Biochemist: The target is a PqqD family protein from Paracoccaceae, and the site lies mainly along its strands. The binder is an antibody Fv.

Target: MSYVVSPDCVACDVDGGLAILNLKTNLYFGLDEVGAEVWGLLKEPTSVPELAQSIASNFEVSQAECENDISRLLDEMAQNGLVVRA

Starting Fv: VH: EVQLVESGAEVKKPGASVKVSCKASGYTFLDADIHWVRQAPGQRLEWMGWISPLMDVAKYSQKFQDRVTITRDTSASTAYMELSSLRSEDTAIYYCARDEIPFNGLGPYLGGTRLDYWGQGTLVTVSS VL: QSALTQPASVSGSPGQSITISCTGTSSDIGGYDSVSWFQQHPGKAPKLMLYDVSKRPSGVSSRFSGSKSGNTASLTISGLQAEDEADYYCSSPSDTELNVFGGGTKLTVL

Here is the predicted structure of the unmutated complex.
């Protein structure tokens, strides 16, 4: 199961993270440094294990811990229309 | 203090275009959106469109979408509204207004709900 | 662009309370909790008095209050004063426009 960023969203780097605007809802969202990296990886369809592998190596956390955190983040992002299943 | 200062009054002929500027000060330009609203003499307020200076994207009212362009210049902290193919019915005061993005950091909030600071208005007169 | 419906005029005496209604549809006021109210004196730009139905910006008197029920929003001004005499506009997002204004209400203080 893979996710990809929604085509309805635009993003801009901001101090300490990423600002995202959903053009269909006109809602703004902020992501921290880890969320910004997840967003960047999701510009191509990517699975939770693949995301976790990239994030875990960059931030010195276990694969399993990282998968749980990424799954929670993706649920929040999907609920707000930031990502879709690919 | 937050201020929006618009360019001076314009007199135009039918068929011409007008470009009104809105210079912002007293806040970080990219932290708020800008709306354009017009008011013909004795008439109601009419929303024309909006821009996110941070994202450099604009949306327009269905009524104006074929004739209006809204842009910004970040280095000048200025938004612009250009209305083309002017008619006598376009005689109005054109306002810019700020829509502050809340500082709570994360989470959704809907743009276009506040309009907390307004420019002084720019009178555009379209006559033969 | 459709207007939200407001009475053309209302009046009241100093010290009284008045209410201005703003009626739309389920596609604007009924579907959003983002109603704003603006005061406009002659020759001046509008001033935000209320947002998100009932919230007051800093510096706006507590005499101004707002509510919403179904497709109708209300602005209430208590303790009317002469300077409250102005035009009042409501606004809301809609399913198709980021902002839709009402037709405006002239408040006269007698």
């Amino acid at each position: 199961m893979s996710y990809v960023v929604s085509p309805d969203c635009v993003a801009c780097d901001v101090d300490g993270g990423l600002a995202i605007l959903n053009l269909k809802t006109n809602l703004y969202f902020g992501l921290d440094e880890v969320g910004a990296e997840v967003w960047g990886l999701l510009k191509e369809p990517t699975s939770v294990p693949e995301l976790a592998q990239s994030i875990a190596s960059n931030f010195e956390v276990s694969q399993a811990e990282c998968e749980n955190d990424i799954s929670r983040l993706l649920d929040e992002m999907a609920q707000n229309g930031l990502v879709v299943r690919a | 203090e937050v201020q929006l200062v618009e360019s001076g009054a314009e007199v135009k002929k039918p068929g011409a275009s007008v470009k009104v500027s809105c210079k912002a000060s007293g806040y970080t330009f990219l932290d708020a959106d800008i709306h354009w609203v017009r008011q013909a003499p004795g008439q109601r307020l009419e929303w024309m469109g909006w821009i996110s200076p941070l994202m450099d994207v604009a949306k327009y009212s269905q009524k104006f979408q074929d004739r209006v362009t809204i842009t910004r210049d970040t280095s000048a902290s200025t938004a612009y509204m250009e209305l083309s193919s002017l008619r006598s019915e376009d005689t109005a005061i054109y306002y810019c207004a700020r829509d502050e993005i809340p500082f709570n950091g994360l989470g959704p909030y809907l743009g276009g709900t506040r309009l907390d600071y307004w420019g002084q208005g720019t009178l555009v007169t379209v006559s033969s | 662009q459709s207007a939200l419906t407001q009475p053309a005029s209302v009046s009241g005496s100093p010290g009284q309370s008045i209410t201005i209604s703003c009626t739309g549809t389920s596609s604007d006021i009924g579907g959003y909790d983002s109603v704003s109210w603006f005061q406009q004196h002659p020759g001046k730009a509008p001033k935000l008095m209320l947002y998100d139905v009932s919230k007051r910006p800093s510096g706006v008197s507590s005499r101004f209050s707002g509510s919403k029920s179904g497709n109708t929003a209300s602005l209430t001004i208590s303790g009317l004063q002469a300077e409250d005499e102005a035009d009042y506009y409501c606004s809301s997002p809609s399913d198709t426009e980021l902002n839709v204004f009402g037709g405006g209400t002239k408040l006269t203080v007698l």

Structural biologist: Every structure and binding outcome here is computed, not measured. Antibody residues carry HC or LC, for heavy or light chain, and are numbered sequentially along each; unlabelled residues are the target's. Each design builds on the reference, the best so far.

Biochemist: What do HC Met55 to Leu and HC Pro108 to Val do?

Structural biologist: Predicted binding is far weaker. The branched leucine loses methionine's reach to Ala19 and Ile20, while valine gives up proline's fit against Leu27 and only grazes Phe29. Either loss could matter.

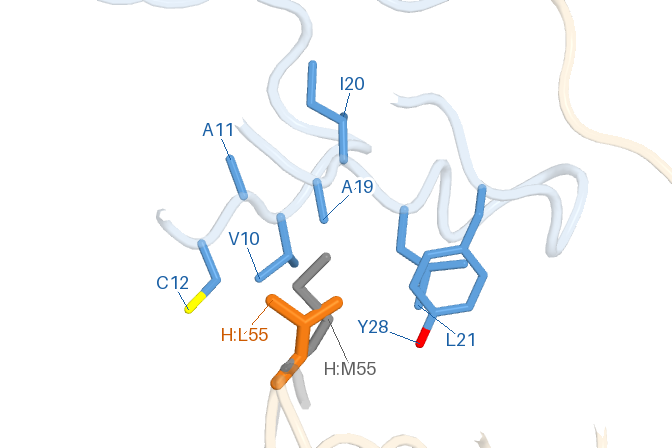
HC Met55 to Leu near Ala19 and Ile20, with the old side chain gray, the new orange and target residues blue. Each close-up shows one of several predicted models, with close polar atoms joined by dashes; some don't hold up in repeat predictions, and the text doesn't count them.

Biochemist: And HC Val57 to Asn with LC Leu98 to Phe?

Structural biologist: That ranks far lower. The valine skims Leu21 and Leu23, and the leucine rests against Asn26. The mutant cannot be placed reliably, so its contacts are unknown.

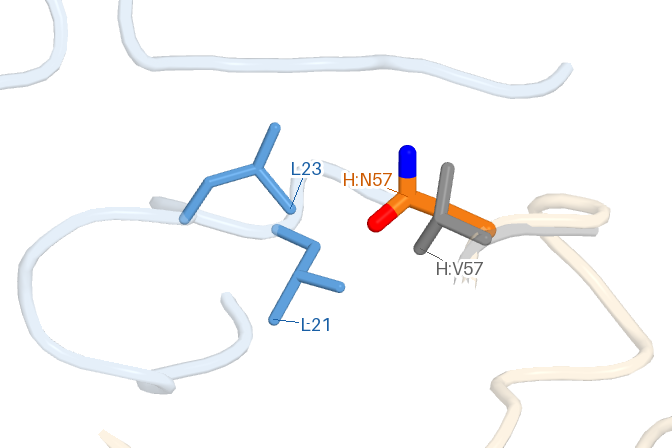
HC Val57 to Asn, with Leu21 and Leu23.

Biochemist: How about HC Met55 to Leu, HC Leu106 to Val, HC Leu110 to Trp and HC Gly111 to Leu?

Structural biologist: The modelled interaction gets weaker. HC Leu111 adds side-chain contacts, but HC Leu55 misses Ala19, Ile20 and Tyr28, and HC Ser52 loses its hydrogen bond to Tyr28. The losses apparently outweigh the gains.

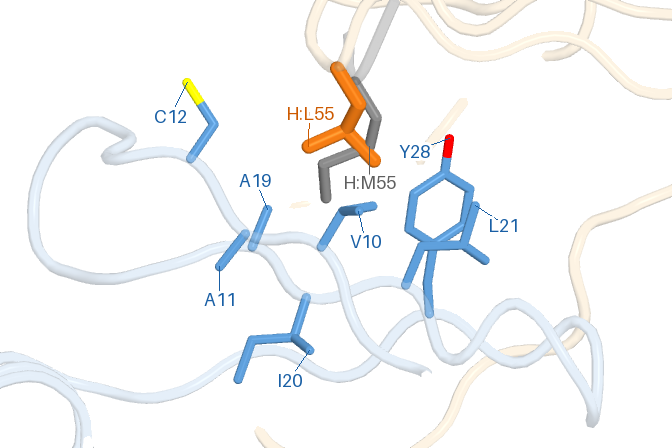
HC Met55 to Leu, with Ala19, Ile20 and Tyr28.

Biochemist: HC Leu54 to Phe alone?

Structural biologist: It is predicted to bind much more weakly. The ring keeps leucine's contact with Cys12 and adds Val14, so the contacts don't explain the drop.

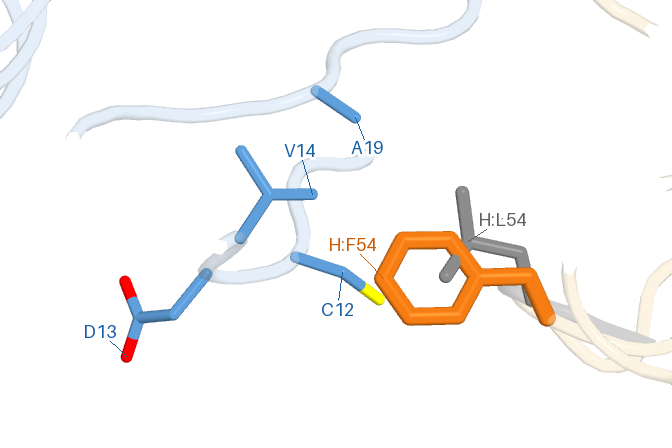
HC Leu54 to Phe, with Cys12 and Val14.

Biochemist: What about HC Asp33 to Tyr?

Structural biologist: It ranks much lower. Aspartate hydrogen-bonds to Tyr28, and a bulky ring plausibly disrupts that pairing, though no dependable complex emerges to confirm it.

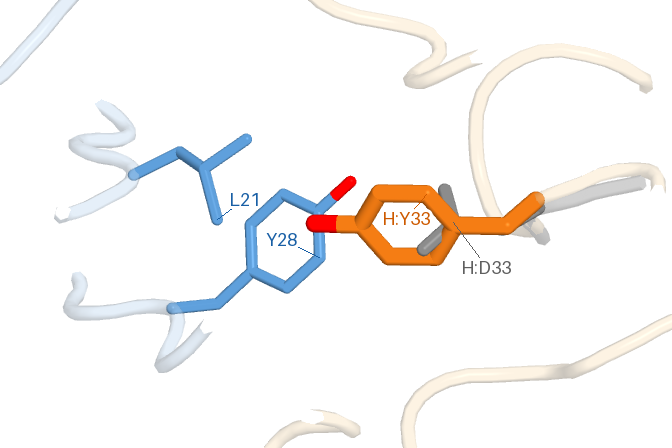
HC Asp33 to Tyr, overlaid on the earlier pose beside Leu21 and Tyr28.

Biochemist: Take HC Ser52 to Tyr, HC Leu106 to Met, HC Gly107 to Arg and HC Leu110 to Phe.

Structural biologist: The modelled interaction gets far weaker, and its geometry is uncertain. Replacing the small serine that hydrogen-bonds to Tyr28 may hurt, but so may crowding near Leu27 and Phe29.

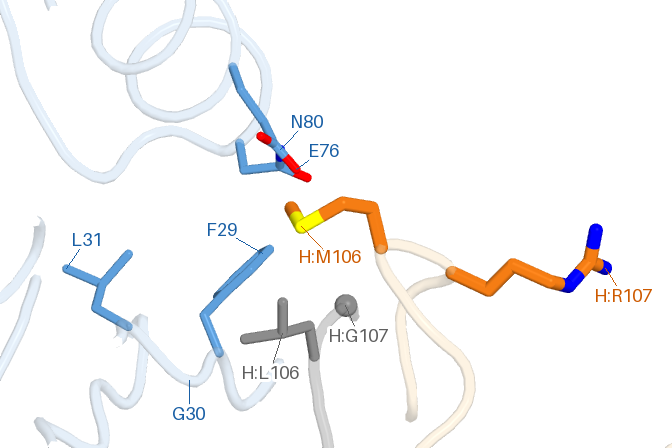
HC Leu106 to Met and HC Gly107 to Arg, overlaid on the earlier pose near Phe29 and Gly30.

Biochemist: Does HC Gly111 to Asn change anything?

Structural biologist: The ranking holds about level. Glycine's backbone hydrogen bond to Asn26 gives way to a glancing contact with Leu27, suggesting that bond is dispensable.

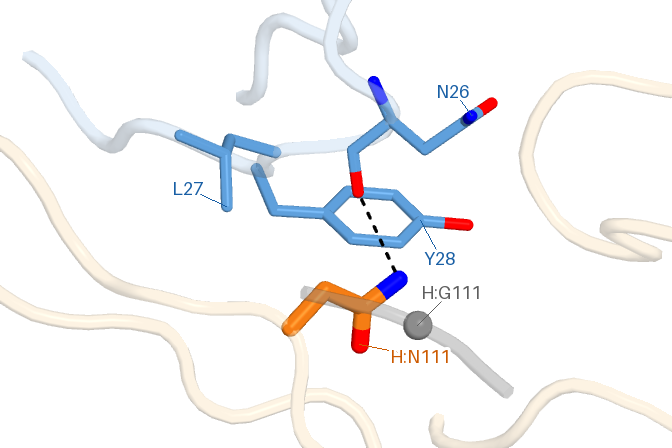
HC Gly111 to Asn, with Asn26 and Leu27.

Biochemist: And HC Tyr109 to Met with HC Gly111 to Leu?

Structural biologist: Predicted binding is essentially unchanged. Methionine trades ring contact with Tyr28 for a backbone hydrogen bond, leucine meets Leu21, Asn26 and Tyr28, and HC Met55 leaves Tyr28. These shifts may cancel.

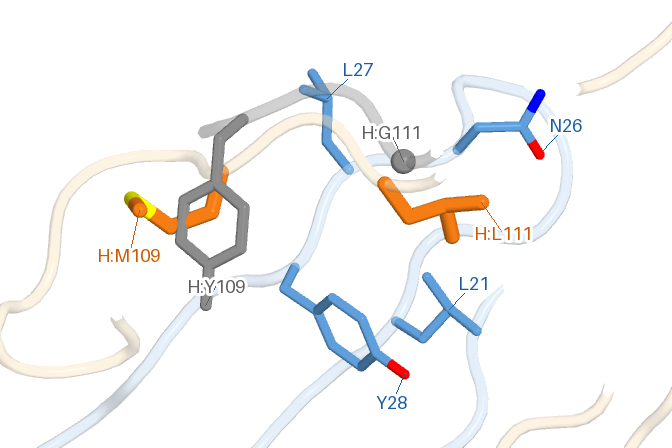
HC Tyr109 to Met and HC Gly111 to Leu, with Leu21, Asn26 and Tyr28.

Biochemist: HC Asp33 to Gly with LC Leu98 to Ile?

Structural biologist: This ranks far lower, with no trustworthy placement. Glycine cannot supply the side-chain hydrogen bond to Tyr28, although the LC mutation beside Asn26 may contribute too.

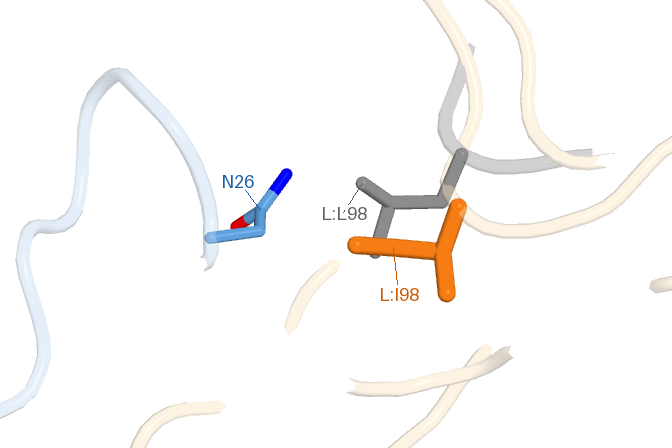
LC Leu98 to Ile, with Asn26.

Biochemist: What of HC Leu54 to Ser, HC Ile101 to Val, HC Leu110 to His and LC Leu98 to Tyr?

Structural biologist: The design is predicted to bind more weakly. Their respective partners remain Cys12, Tyr28, Leu27 and Asn26; perhaps smaller or more polar side chains bury them less effectively.

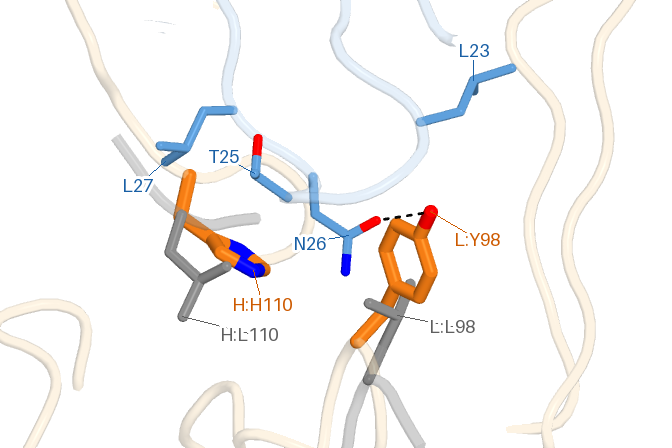
HC Leu110 to His and LC Leu98 to Tyr, with Asn26 and Leu27.

Biochemist: Consider HC Met55 to Phe, HC Asp99 to Glu, HC Gly105 to Phe and HC Tyr109 to Asp.

Structural biologist: Predicted binding weakens sharply. Putting a charge where tyrosine lies against Tyr28 could be costly, but with no credible arrangement and several mutations, the cause stays open.

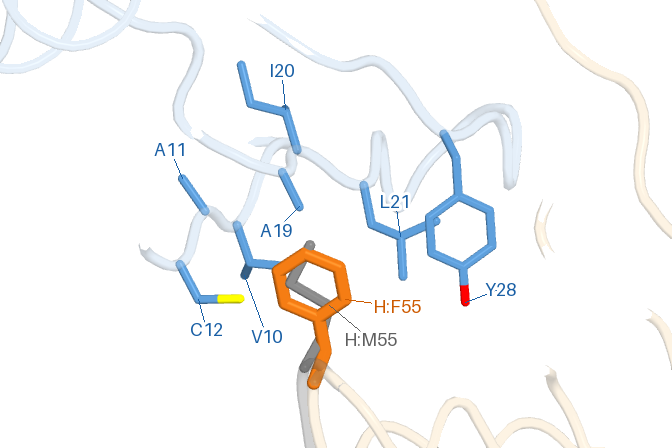
HC Met55 to Phe, with Val10, Cys12 and Leu21.

Biochemist: How does HC Trp50 to Glu with HC Tyr109 to Phe fare?

Structural biologist: It ranks lower. Phenylalanine stays against Tyr28 and adds a backbone hydrogen bond, but glutamate merely brushes Asn26, whereas tryptophan covers Leu21. Losing that hydrophobic cover may be the cost.

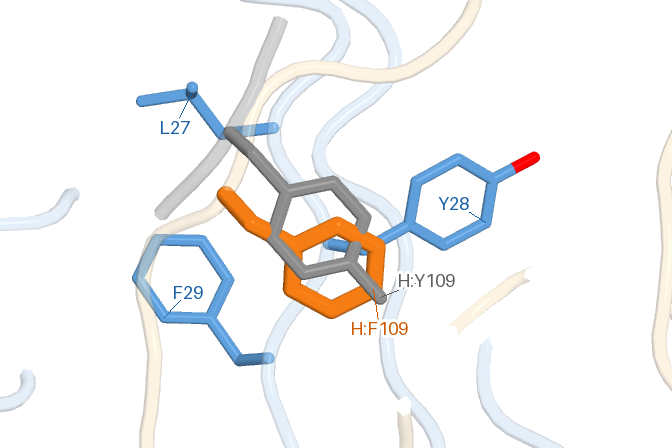
HC Tyr109 to Phe, with Leu27, Tyr28 and Phe29.

Biochemist: And HC Phe103 to Ile with HC Gly111 to Pro?

Structural biologist: The modelled interaction gets stronger, and this becomes the reference. Phenylalanine has no lasting partner, whereas isoleucine meets Ala19 and Tyr28. Proline exchanges the Asn26 backbone bond for contact with Tyr28. Either could help by burying nonpolar surface.

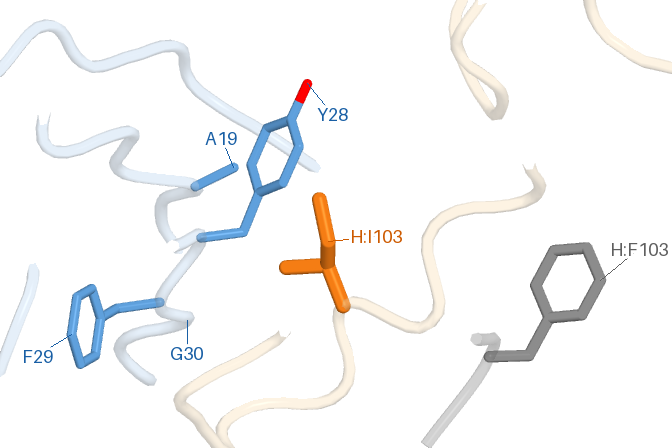
HC Phe103 to Ile near Ala19 and Tyr28, with the old binder overlaid on the new pose.

Biochemist: What about HC Gly107 to Thr?

Structural biologist: It is predicted to bind more tightly and is kept. Like glycine, threonine only grazes Tyr28, but HC Gly105 gains a backbone hydrogen bond with Gly30, and HC Leu106 settles against Phe29 and Leu31. The less flexible residue may shape the loop.

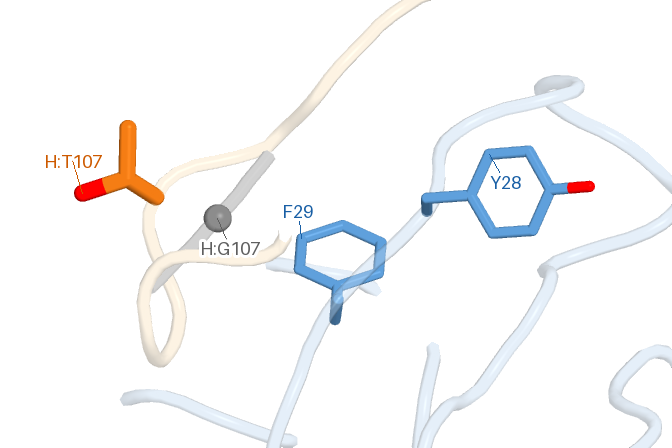
HC Gly107 to Thr, with Tyr28 and Phe29.

Biochemist: Take HC Met55 to Phe, HC Ala58 to Thr, HC Pro102 to Val and LC Asn99 to Ile.

Structural biologist: That ranks higher, so all four join the reference. Phenylalanine covers methionine's hydrophobic patch and reaches Tyr28, which methionine no longer does. The others have no persistent target contact but could help indirectly.

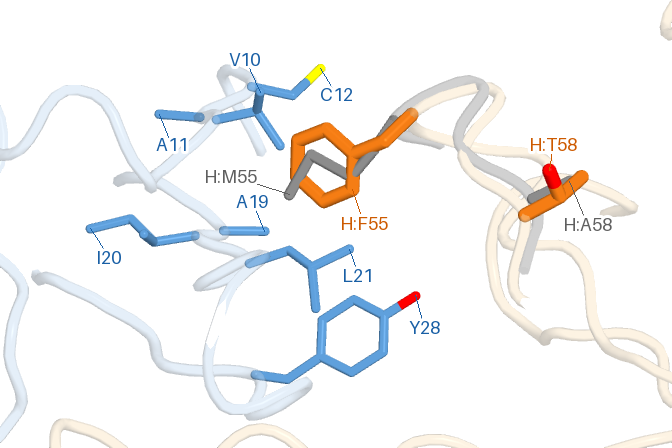
HC Met55 to Phe and HC Ala58 to Thr, with Cys12, Leu21 and Tyr28.

Biochemist: How about HC Gly105 to Arg, HC Tyr109 to Phe, HC Pro111 to Leu and LC Leu98 to Glu?

Structural biologist: The modelled interaction gets much weaker, leaving no reliable structure. The replaced residues engage Gly30, Tyr28 and Asn26; new charges or an altered loop shape might disturb that fit.

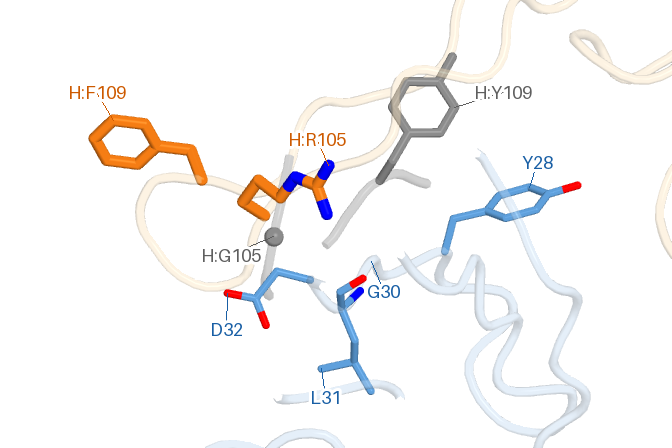
HC Tyr109 to Phe and HC Gly105 to Arg, overlaid on the earlier pose near Tyr28 and Gly30.

Biochemist: HC Glu100 to Lys?

Structural biologist: It ranks about the same, so the reference stands. Neither residue steadily contacts the target, which probably makes the charge reversal tolerable.

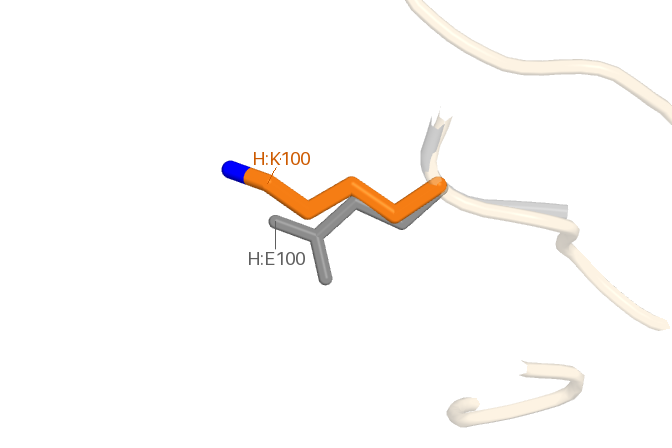
HC Glu100 to Lys, with no target residue close enough to draw.

Biochemist: And HC Ile103 to Asp with HC Leu106 to Ala?

Structural biologist: The pair is predicted to bind far more weakly. Aspartate loses Ala19, and alanine is too short to replace leucine against Phe29, Leu31, Glu76 and Met77. The Gly30 backbone bond also disappears. Lost hydrophobic burial is a likely reason.

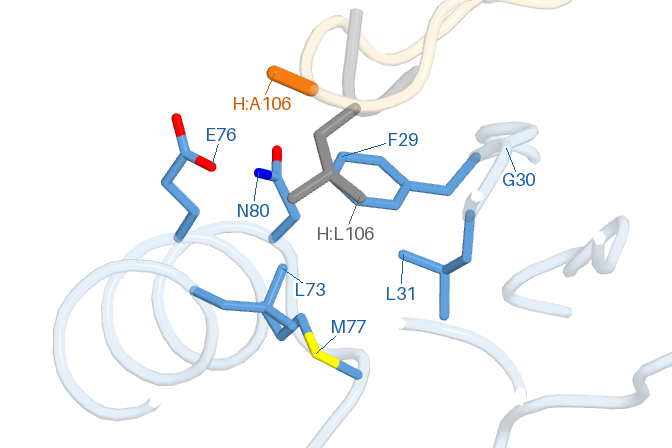
HC Leu106 to Ala, with Phe29, Leu31, Glu76 and Met77.

Biochemist: Which design is best overall?

Structural biologist: The one carrying HC Phe55, HC Thr58, HC Val102, HC Ile103, HC Thr107, HC Pro111 and LC Ile99. It is predicted to bind far more tightly than the start.

Its sequence: VH: EVQLVESGAEVKKPGASVKVSCKASGYTFLDADIHWVRQAPGQRLEWMGWISPLFDVTKYSQKFQDRVTITRDTSASTAYMELSSLRSEDTAIYYCARDEIVINGLTPYLPGTRLDYWGQGTLVTVSS VL: QSALTQPASVSGSPGQSITISCTGTSSDIGGYDSVSWFQQHPGKAPKLMLYDVSKRPSGVSSRFSGSKSGNTASLTISGLQAEDEADYYCSSPSDTELIVFGGGTKLTVL

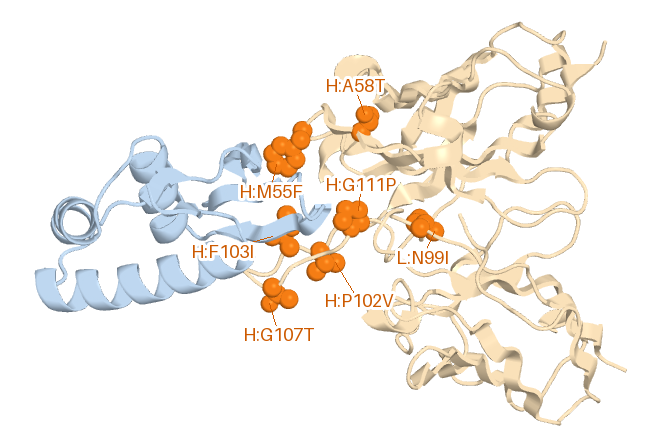
The whole final complex, target pale blue and binder pale orange, with side chains that differ from the start as orange spheres.

Biochemist: So what does this target want?

Structural biologist: The predictions favor surrounding Tyr28, with small hydrogen-bonding partners at HC Asp33 and HC Ser52 and close contact from HC Ile101, HC Tyr109 and HC Pro111. They favor hydrophobic cover nearby: methionine or phenylalanine at HC 55 over the patch around Cys12 and Leu21, HC Ile103 on Ala19, and HC Leu106 against Phe29 and Met77. Threonine at HC 107 appears to support backbone pairing with Gly30.

They disfavor tyrosine at HC 33 and phenylalanine at HC 54. Less certainly, since those mutations come in combinations, they also argue against leucine at HC 55 and against shortening or charging the hydrophobic side chains that cover the site.